# Substitutions in an antibody Fv modeled against PqqD

The binder, an antibody Fv, covered a surface of coenzyme PQQ synthesis protein D (PqqD) from Actinomycetes made up of β-strands and their neighboring loops. All structures and effects on binding were computed, and none was tested by experiment.

Target sequence: METFLRSELELAVTEYGAVLLDLRDGQYWQLSRTAARVVQALRDGRGRDGAVADLTSHFDVAVERARQDVDTLLDELRSAGLAVR

Starting Fv: VH: EVQLQESGPSLVKPSQTLSLTCSVTGDSITSDIWSWIRKFPGNKLEYMGYIFLRGSTSYHPSLKSRISITRDTSKNQYYLQLNSVTTEDTATYYCASIIRLVWGAGTTVTVSS VL: DIVLTQSPATLSVTPGDSVSLSCRASQSVSSFLHWYQQKSHESPRLLIKYASTLESGIPSRFSGSGSGTDFTLSINSVETEDFGMYFCQQNYGGRVTFGGGTKLEIK

Structure prediction before any mutation:
Amino acid sequence: METFLRSELELAVTEYGAVLLDLRDGQYWQLSRTAARVVQALRDGRGRDGAVADLTSHFDVAVERARQDVDTLLDELRSAGLAVR
Amino acid sequence: EVQLQESGPSLVKPSQTLSLTCSVTGDSITSDIWSWIRKFPGNKLEYMGYIFLRGSTSYHPSLKSRISITRDTSKNQYYLQLNSVTTEDTATYYCASIIRLVWGAGTTVTVSS
Amino acid sequence: DIVLTQSPATLSVTPGDSVSLSCRASQSVSSFLHWYQQKSHESPRLLIKYASTLESGIPSRFSGSGSGTDFTLSINSVETEDFGMYFCQQNYGGRVTFGGGTKLEIK
């Protein structure tokens, strides 16, 4: 099962991470630099595995920690109504 | 160093439009989320709305029928318009950056006949 | 909206006491929780940003802790200049929201 971001989202990269704006209701969410990379991987269609790869390639981080961090963020996105499935 | 300064009238009559300007120095207005916040007599704070890095806006639901937030990137300013004011709109109005957590000094607006 | 609940509403202390103020969020705000001091007729003064980072120019007797939903502002050895209102604020997402405040007053 693959997680998808809703299509009505605007992502703006900042010096400290990113901001994700929900265009339907105008709410925003701040993203850490790590979270921003995960969101970008999902927007690019690279899915969970692409997000994990981005985290491990960006830092010397164990794959298991990267998977945990990605899964935690995916759960947060679902809870905020920003992701489906 | 980012600085914000509010300007506009200190007295507005009921039913008129309150118009305020926030002048931003020390960074581009496209680099943050810029908001209007007001403090009522009695010290209650209310987020009114914001303008996003790319110009989209979001407003507090209780104000959405009367509020407009706009910007002029060439002047590095953003603006509040609040239509149809009443005495309950009497407050100190602040502009503030949401990401950087920088506030202006505030400007007190009284709505009175 | 993310509700921030501050407790206690009022805290009466003698200068020199150490105190802790609580802010609880209705859902996780990660570390995007900030603490302000507000005195009469003044703009809010940022004390602690991102749960635990002391703002430049703020005395080291102020500290912050917590993440997720439970946050604490601590003042070690309260000074007379510290009396006033304290607010927590979140900018994690949705709309910016503020706590109801804690009044720190002299006993």
């Amino acid at each position: 099962m693959e997680t998808f971001l809703r299509s009505e989202l605007e992502l703006a990269v900042t010096e400290y991470g990113a901001v994700l704006l929900d265009l339907r209701d105008g709410q925003y969410w701040q993203l850490s630099r790590t979270a921003a990379r995960v969101v970008q991987a999902l927007r690019d269609g690279r899915g969970r595995d692409g997000a994990v790869a981005d985290l491990t390639s960006h830092f010397d981080v164990a794959v298991e920690r990267a998977r945990q961090d990605v899964d935690t963020l995916l759960d947060e996105l679902r809870s905020a109504g920003l992701a489906v499935r | 160093e980012v600085q914000l300064q509010e300007s506009g009238p200190s007295l507005v009559k009921p039913s008129q439009t309150l118009s305020l300007t926030c002048s931003v120095t020390g960074d581009s207005i496209t680099s943050d989320i810029w908001s209007w916040i007001r403090k009522f007599p009695g010290n209650k704070l209310e987020y009114m709305g914001y303008i996003f890095l790319r110009g989209s806006t979001s407003y507090h639901p209780s104000l959405k029928s009367r509020i407009s937030i706009t910007r002029d990137t060439s002047k590095n300013q953003y603006y509040l318009q609040l239509n149809s004011v009443t005495t309950e709109d009497t407050a100190t109005y602040y502009c503030a950056s949401i990401i950087r957590l920088v506030w202006g000094a505030g400007t007190t607006v009284t709505v009175s006949s | 909206d993310i509700v921030l609940t501050q407790s206690p509403a009022t805290l009466s202390v003698t200068p020199g006491d150490s105190v802790s103020l609580s802010c609880r969020a209705s859902q996780s705000v990660s570390s995007f929780l900030h603490w302000y001091q507000q005195k009469s007729h003044e703009s809010p003064r940022l004390l602690i940003k991102y749960a635990s980072t002391l703002e430049s120019g703020i005395p080291s007797r102020f500290s912050g802790s917590g993440s997720g939903t439970d946050f604490t502002l601590s003042i070690n050895s309260v000074e007379t200049e510290d009396f006033g209102m304290y607010f927590c604020q979140q900018n994690y997402g949705g709309r910016v929201t503020f706590g109801g405040g804690t009044k720190l007053e002299i006993k």

Binder residues carry the prefix H: (heavy chain) or L: (light chain), and target residues have none. Numbering is sequential along each chain and follows no antibody scheme. In the starting model, the heavy chain covered E10, V19, L21 and G26, the light chain met W29 and Q30, and both touched Y28. Each variant was built from the best design so far, the incumbent, and compared with it.

Variant 1. H:S56L and H:S58N in CDR-H2 were combined with H:I98V in CDR-H3. H:S56 had grazed L21, H:S58 had hydrogen-bonded to the G26 backbone, and H:I98 had rested against Y28. The variant came out ahead in the prediction, and all three substitutions were carried forward. H:L56 lay across L21, L23 and G26, while H:N58 and H:V98 made only light contact. Elsewhere, H:I99 reached T14, L:F32 reached L31 and L:Y50 reached Y16. Covering the target's leucines with a hydrophobic side chain plausibly helped, although no substitution was tested alone.

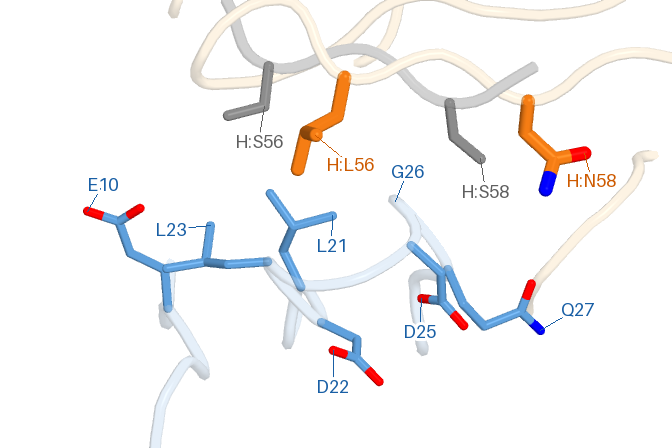
H:S56L and H:S58N are shown near L21, L23, D25, G26 and Q27, with old side chains in gray, new ones in orange and target residues in blue. Each close-up shows one of several predicted models, with close polar atoms joined by dashes; the discussion ignores those that don't recur across predictions.

Variant 2. L:Y92D replaced a CDR-L3 tyrosine whose backbone was hydrogen-bonded to that of Q30. The prediction put it far behind the incumbent. The backbone bond survived, so the contacts did not explain the loss. One possibility was that a carboxylate, which is costly to strip of water, was poorly suited to a position close to W29.

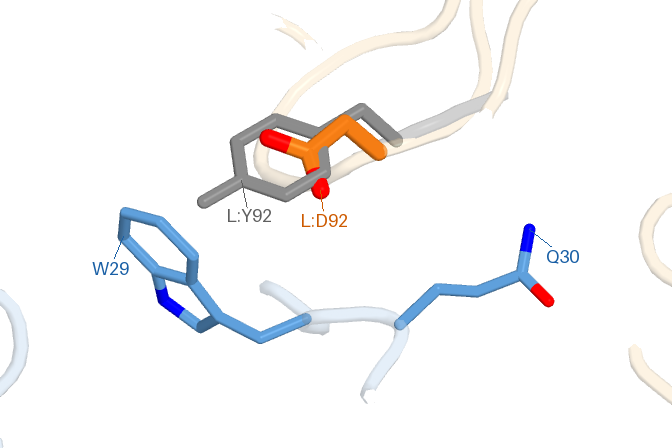
L:Y92D is shown with W29 and Q30.

Variant 3. L:F32L changed the CDR-L1 residue that lay against Q30 and L31. This variant fell far behind in the prediction. Leucine still touched Q30 but no longer reached L31, and a new contact between H:N58 and G26 did not compensate. Hydrophobicity alone was apparently insufficient here, and the flat phenyl ring probably fitted this stretch better.

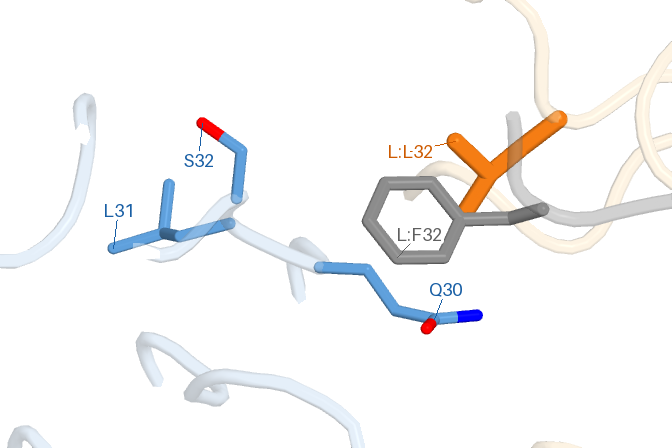
L:F32L is shown with Q30, L31 and S32.

Variant 4. H:Y50F, L:Y50F and L:G93P were introduced together. H:Y50 in CDR-H2 had hydrogen-bonded to the G26 backbone and contacted Y28, L:Y50 in CDR-L2 had rested on Y16, and L:G93 in CDR-L3 had brushed Q27, Y28 and W29. The result was far behind in the prediction, and the complex could not be modeled reliably. Removing the tyrosine hydroxyls or stiffening CDR-L3 with proline could have contributed, but the effects were inseparable.

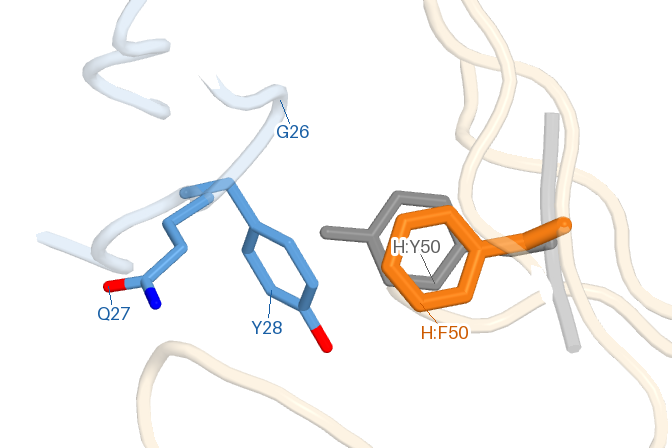
H:Y50F is shown with G26, Q27 and Y28.

Variant 5. H:Y50F was combined with H:L56S and L:Y50G. The original residues had contacted G26 and Y28, the patch around L21 and L23, and Y16, respectively. The variant came out behind in the prediction. H:F50 kept Y28 but could not hydrogen-bond to G26, a role that H:N58 took up. H:S56 only skimmed L21, L:G50 lost Y16, and contacts with T14 and L31 also disappeared. The smaller hydrophobic footprint was a likely cause.

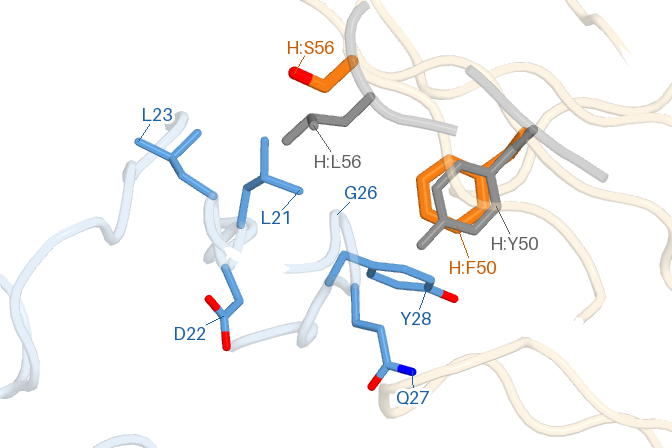
H:Y50F and H:L56S are shown with L21, L23, G26 and Y28.

Variant 6. H:Y50T was paired with L:G94V in CDR-L3. The tyrosine had engaged G26 and Y28, and the glycine had hydrogen-bonded to Y28 through its backbone. The pair finished far behind in the prediction, with no dependable binding geometry. Threonine was probably too short to stand in for tyrosine, and valine may have disturbed a loop conformation that needed glycine. Either could have been responsible.

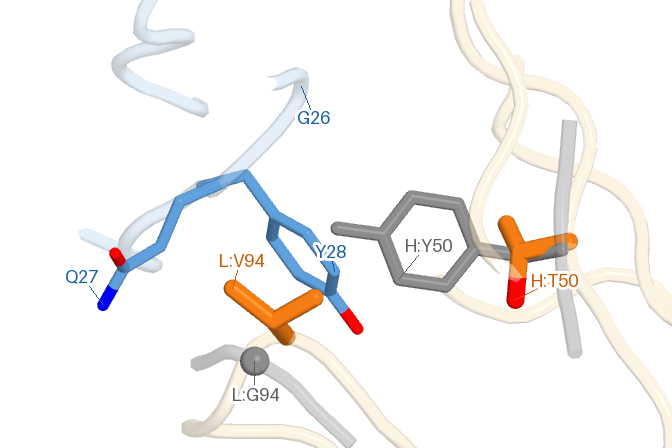
L:G94V and H:Y50T are shown with G26, Q27 and Y28.

Variant 7. L:G93T added a side chain where glycine had made only glancing contact with Q27, Y28 and W29. It came out ahead in the prediction and became the incumbent. The threonine lay against W29 and hydrogen-bonded both to that residue and to the Y28 backbone. As the only substitution, it accounted for the gain, probably because its compact side chain offered both a methyl group and a hydroxyl to the target strand.

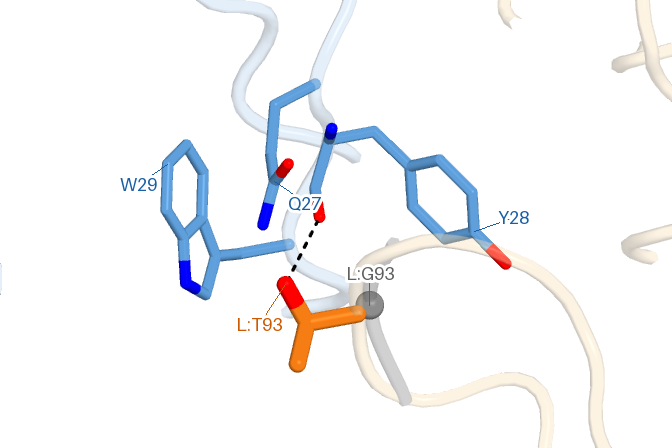
L:G93T is shown with Q27, Y28 and W29.

Variant 8. H:L53P in CDR-H2 accompanied L:Y92V. In the incumbent, H:L53 had touched E10 and L21, and L:Y92 had formed its backbone bond with Q30. The prediction placed the variant ahead, and both substitutions were kept. Proline made no lasting contact with the target, while valine preserved the backbone bond. H:F52 and H:V98 settled against Y28 and H:N58 against G26, as H:I33 left Y28 and H:F52 left V19. The benefit may have come indirectly through loop shape, but it could not be assigned to either substitution.

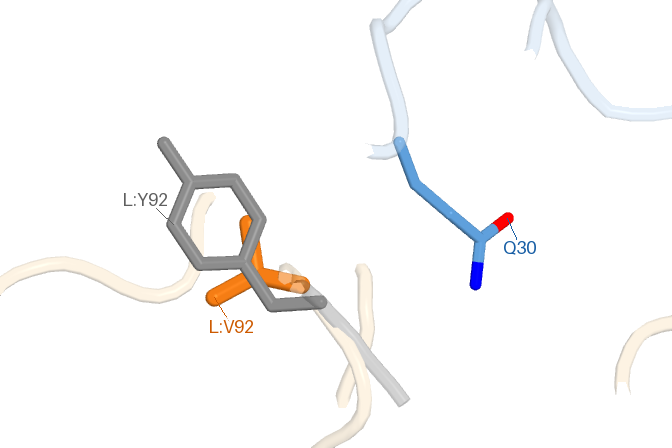
L:Y92V is shown with Q30.

Variant 9. H:R54M, L:Y50H and L:N91I altered three loops. H:R54 in CDR-H2 had formed a salt bridge with E10, L:Y50 had contacted Y16, and L:N91 in CDR-L3 had hydrogen-bonded to Q30 through both backbone and side chain. The combination landed far behind in the prediction. Methionine merely brushed L21, and histidine stayed on Y16. Isoleucine gained Y28 but kept only the backbone bond to Q30. Nonpolar contact probably failed to make up for the lost polar pairings.

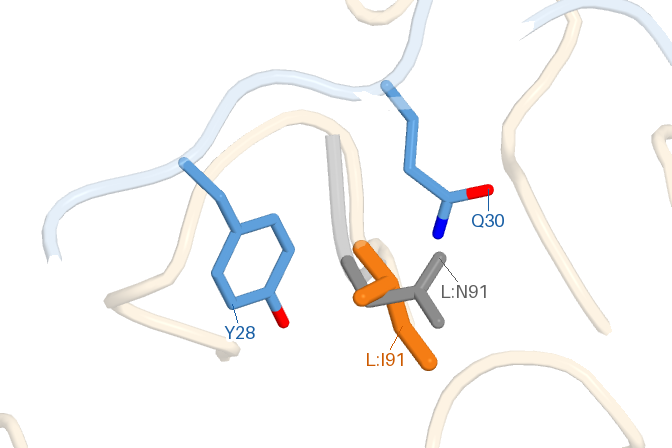
L:N91I is shown with Y28 and Q30.

Variant 10. L:K49V was made with L:V92H. The lysine, a framework residue, had lain along Y16 and hydrogen-bonded to it, and the valine had paired with the Q30 backbone. In the prediction, this variant trailed far behind. L:V49 lost Y16, whereas L:H92 kept the pairing and added a side-chain bond to the Q30 backbone. H:Y50 and H:N58 also lost close contact with G26, and H:L56 with L21. These losses may have outweighed the added bond.

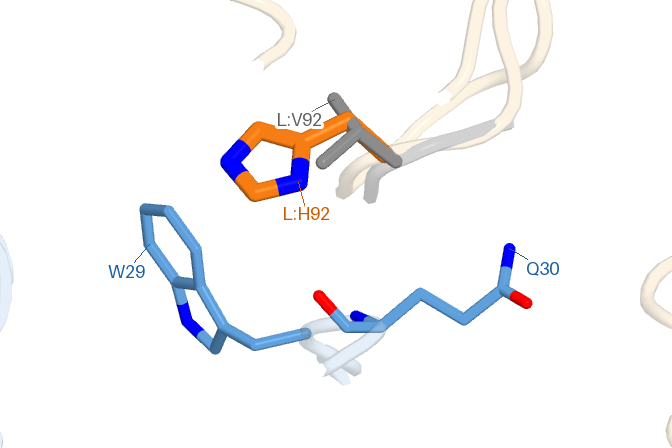
L:V92H is shown with W29 and Q30.

Variant 11. H:N58F was combined with L:Y50I. H:N58 had by then been hydrogen-bonding to the D25 backbone and touching G26, and L:Y50 had rested on Y16. The variant came out far behind in the prediction. Phenylalanine covered G26 and Q27 without the bond to D25, and H:Y50 no longer fitted closely against G26. Isoleucine still touched Y16. The exposed backbone of the turn may have preferred a polar partner, or Y16 an aromatic one.

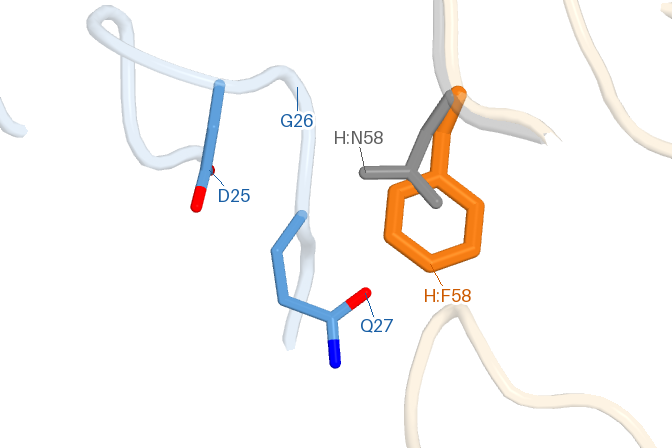
H:N58F is shown with D25, G26 and Q27.

Variant 12. H:Y50L and H:I99T replaced the tyrosine spanning G26 and Y28 and the CDR-H3 isoleucine touching T14. The prediction left the pair far behind. Leucine retained only Y28, and threonine lost T14. H:N58 also lost D25 and G26, and H:L56 lost L21. This suggested that H:Y50 helped seat CDR-H2 on the turn, although H:I99T may have shared the cost.

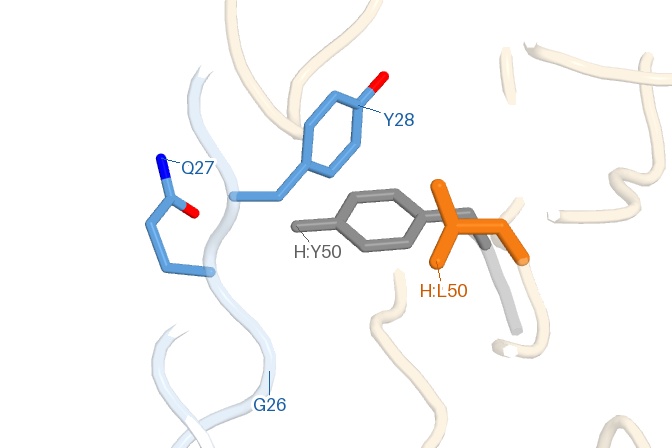
H:Y50L is shown with G26, Q27 and Y28.

Variant 13. H:N58S was joined by L:S30R and L:F32L in CDR-L1. H:N58 had engaged D25 and G26, L:S30 had grazed S32, and L:F32 had covered Q30, L31 and S32. The variant ended far behind in the prediction. Arginine gained a hydrogen bond to the Q30 backbone, but H:S58 lost the bond to D25 and L:L32 touched only Q30. Given variant 3, L:F32L was the likeliest cause.

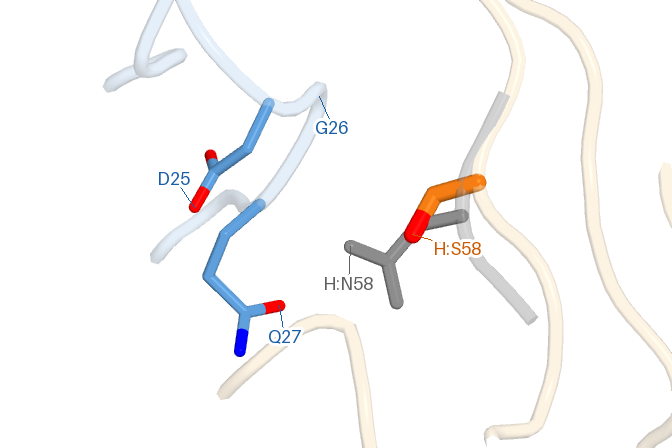
H:N58S is shown with D25, G26 and Q27.

Variant 14. H:L56R, H:N58S and L:V92A changed residues that had contacted L21, L23 and G26, the turn at D25 and G26, and the Q30 backbone, respectively. Together they came out far behind in the prediction. Arginine touched only L23, serine hydrogen-bonded to G26 in place of D25, and alanine kept the backbone bond. H:I99 gained V19 and Q30, while H:V98 lost Y28. A charged side chain was probably a poor cover for the leucine patch, though its effect was not isolated.

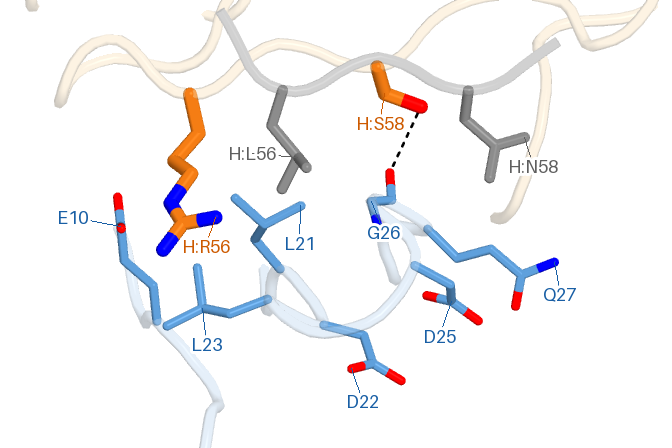
H:L56R and H:N58S are shown with L21, L23, D25 and G26.

Variant 15. H:Y50R, H:R54K and L:F32W replaced the tyrosine at G26 and Y28, the arginine paired with E10, and the phenylalanine over Q30, L31 and S32. The variant was far behind in the prediction, and its placement on the target was uncertain. Lysine preserved the charge, so the loss of the tyrosine ring or the bulk of tryptophan seemed likelier causes, but there were no reliable contacts to check.

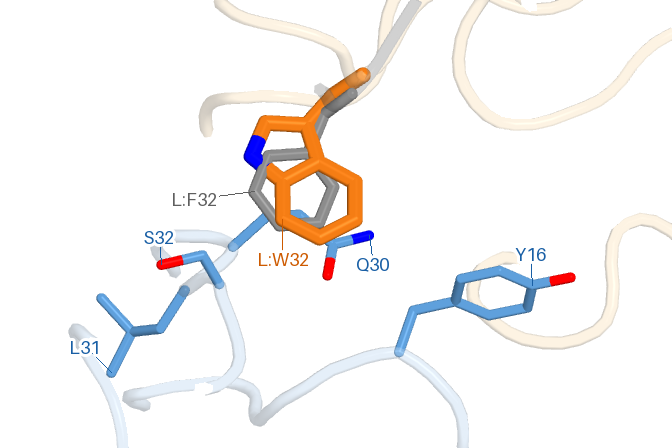
L:F32W is shown with Y16, Q30, L31 and S32.

Variant 16. H:L56V, H:I99V and L:Y50N shortened the side chains facing the leucine patch, T14 and Y16, respectively. The prediction set this variant far behind the incumbent. H:V56 kept L23 but lost L21 and G26. H:V99 and L:N50 retained their partners, although L:K49 no longer hydrogen-bonded to Y16. The shorter residues probably covered these surfaces less completely.

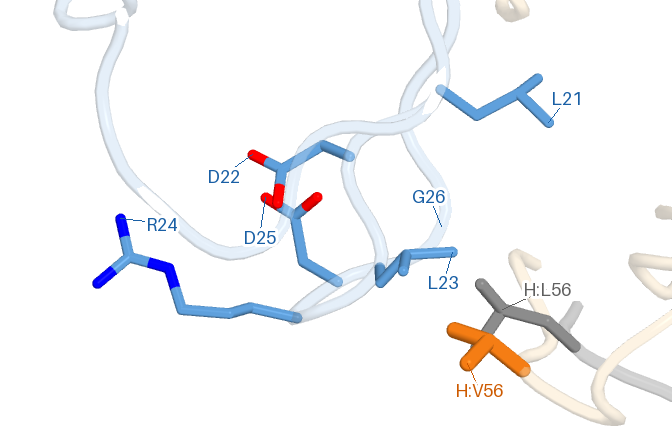
H:L56V is shown with L21, L23 and G26.

Variant 17. L:T93L replaced the threonine, which in the incumbent lay against W29 without the hydrogen bonds seen in variant 7. The variant came out behind in the prediction. Leucine also contacted W29, and H:I33 gained Y28 and H:I99 gained Q30, while L:K49 lost close contact with Y16. The contacts offered no clear explanation, but threonine's smaller, β-branched and partly polar side chain may have suited the site better.

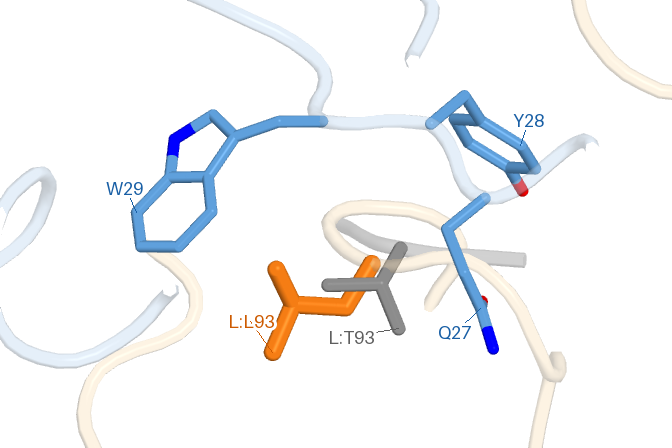
L:T93L is shown with Q27, Y28 and W29.

Variant 8 was the best design overall. It carried H:L53P, H:S56L, H:S58N, H:I98V, L:Y92V and L:G93T, and came out far ahead of the starting Fv in the prediction, with a confidently modeled interface.

Final Fv: VH: EVQLQESGPSLVKPSQTLSLTCSVTGDSITSDIWSWIRKFPGNKLEYMGYIFPRGLTNYHPSLKSRISITRDTSKNQYYLQLNSVTTEDTATYYCASVIRLVWGAGTTVTVSS VL: DIVLTQSPATLSVTPGDSVSLSCRASQSVSSFLHWYQQKSHESPRLLIKYASTLESGIPSRFSGSGSGTDFTLSINSVETEDFGMYFCQQNVTGRVTFGGGTKLEIK

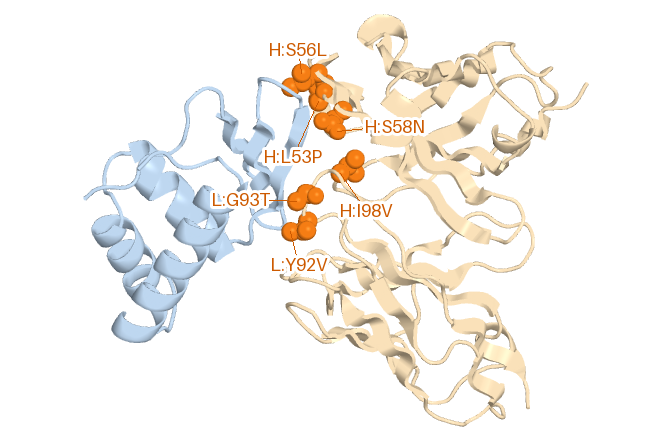
The whole final complex is shown with the target in pale blue, the binder in pale orange and the side chains that differ from the start as orange spheres.

The predictions favored a binder that paired its backbone with the target strand at Y28 and Q30 and covered the side chains around it. In CDR-L3, this meant asparagine at L:91 to hydrogen-bond with Q30, valine at L:92, threonine at L:93 against W29, and glycine at L:94. Phenylalanine at L:32 spanned Q30, L31 and S32, while L:K49 and L:Y50 held Y16. On the heavy chain, the favored arrangement had tyrosine at H:50 bridging G26 and Y28, leucine at H:56 over L21 and L23, asparagine at H:58 for the D25 backbone, and arginine at H:54 opposite E10. Hydrophobic H:F52, H:V98 and H:I99 completed the cover of L21, Y28 and T14.

The clearest things to avoid, each tested alone, were aspartate at L:92 and leucine at L:32 or L:93. The predictions also disfavored every variant that replaced H:Y50, L:Y50 or H:L56, or that gave up the polar contacts with E10, Q30 or Y16, although that evidence came from combined substitutions.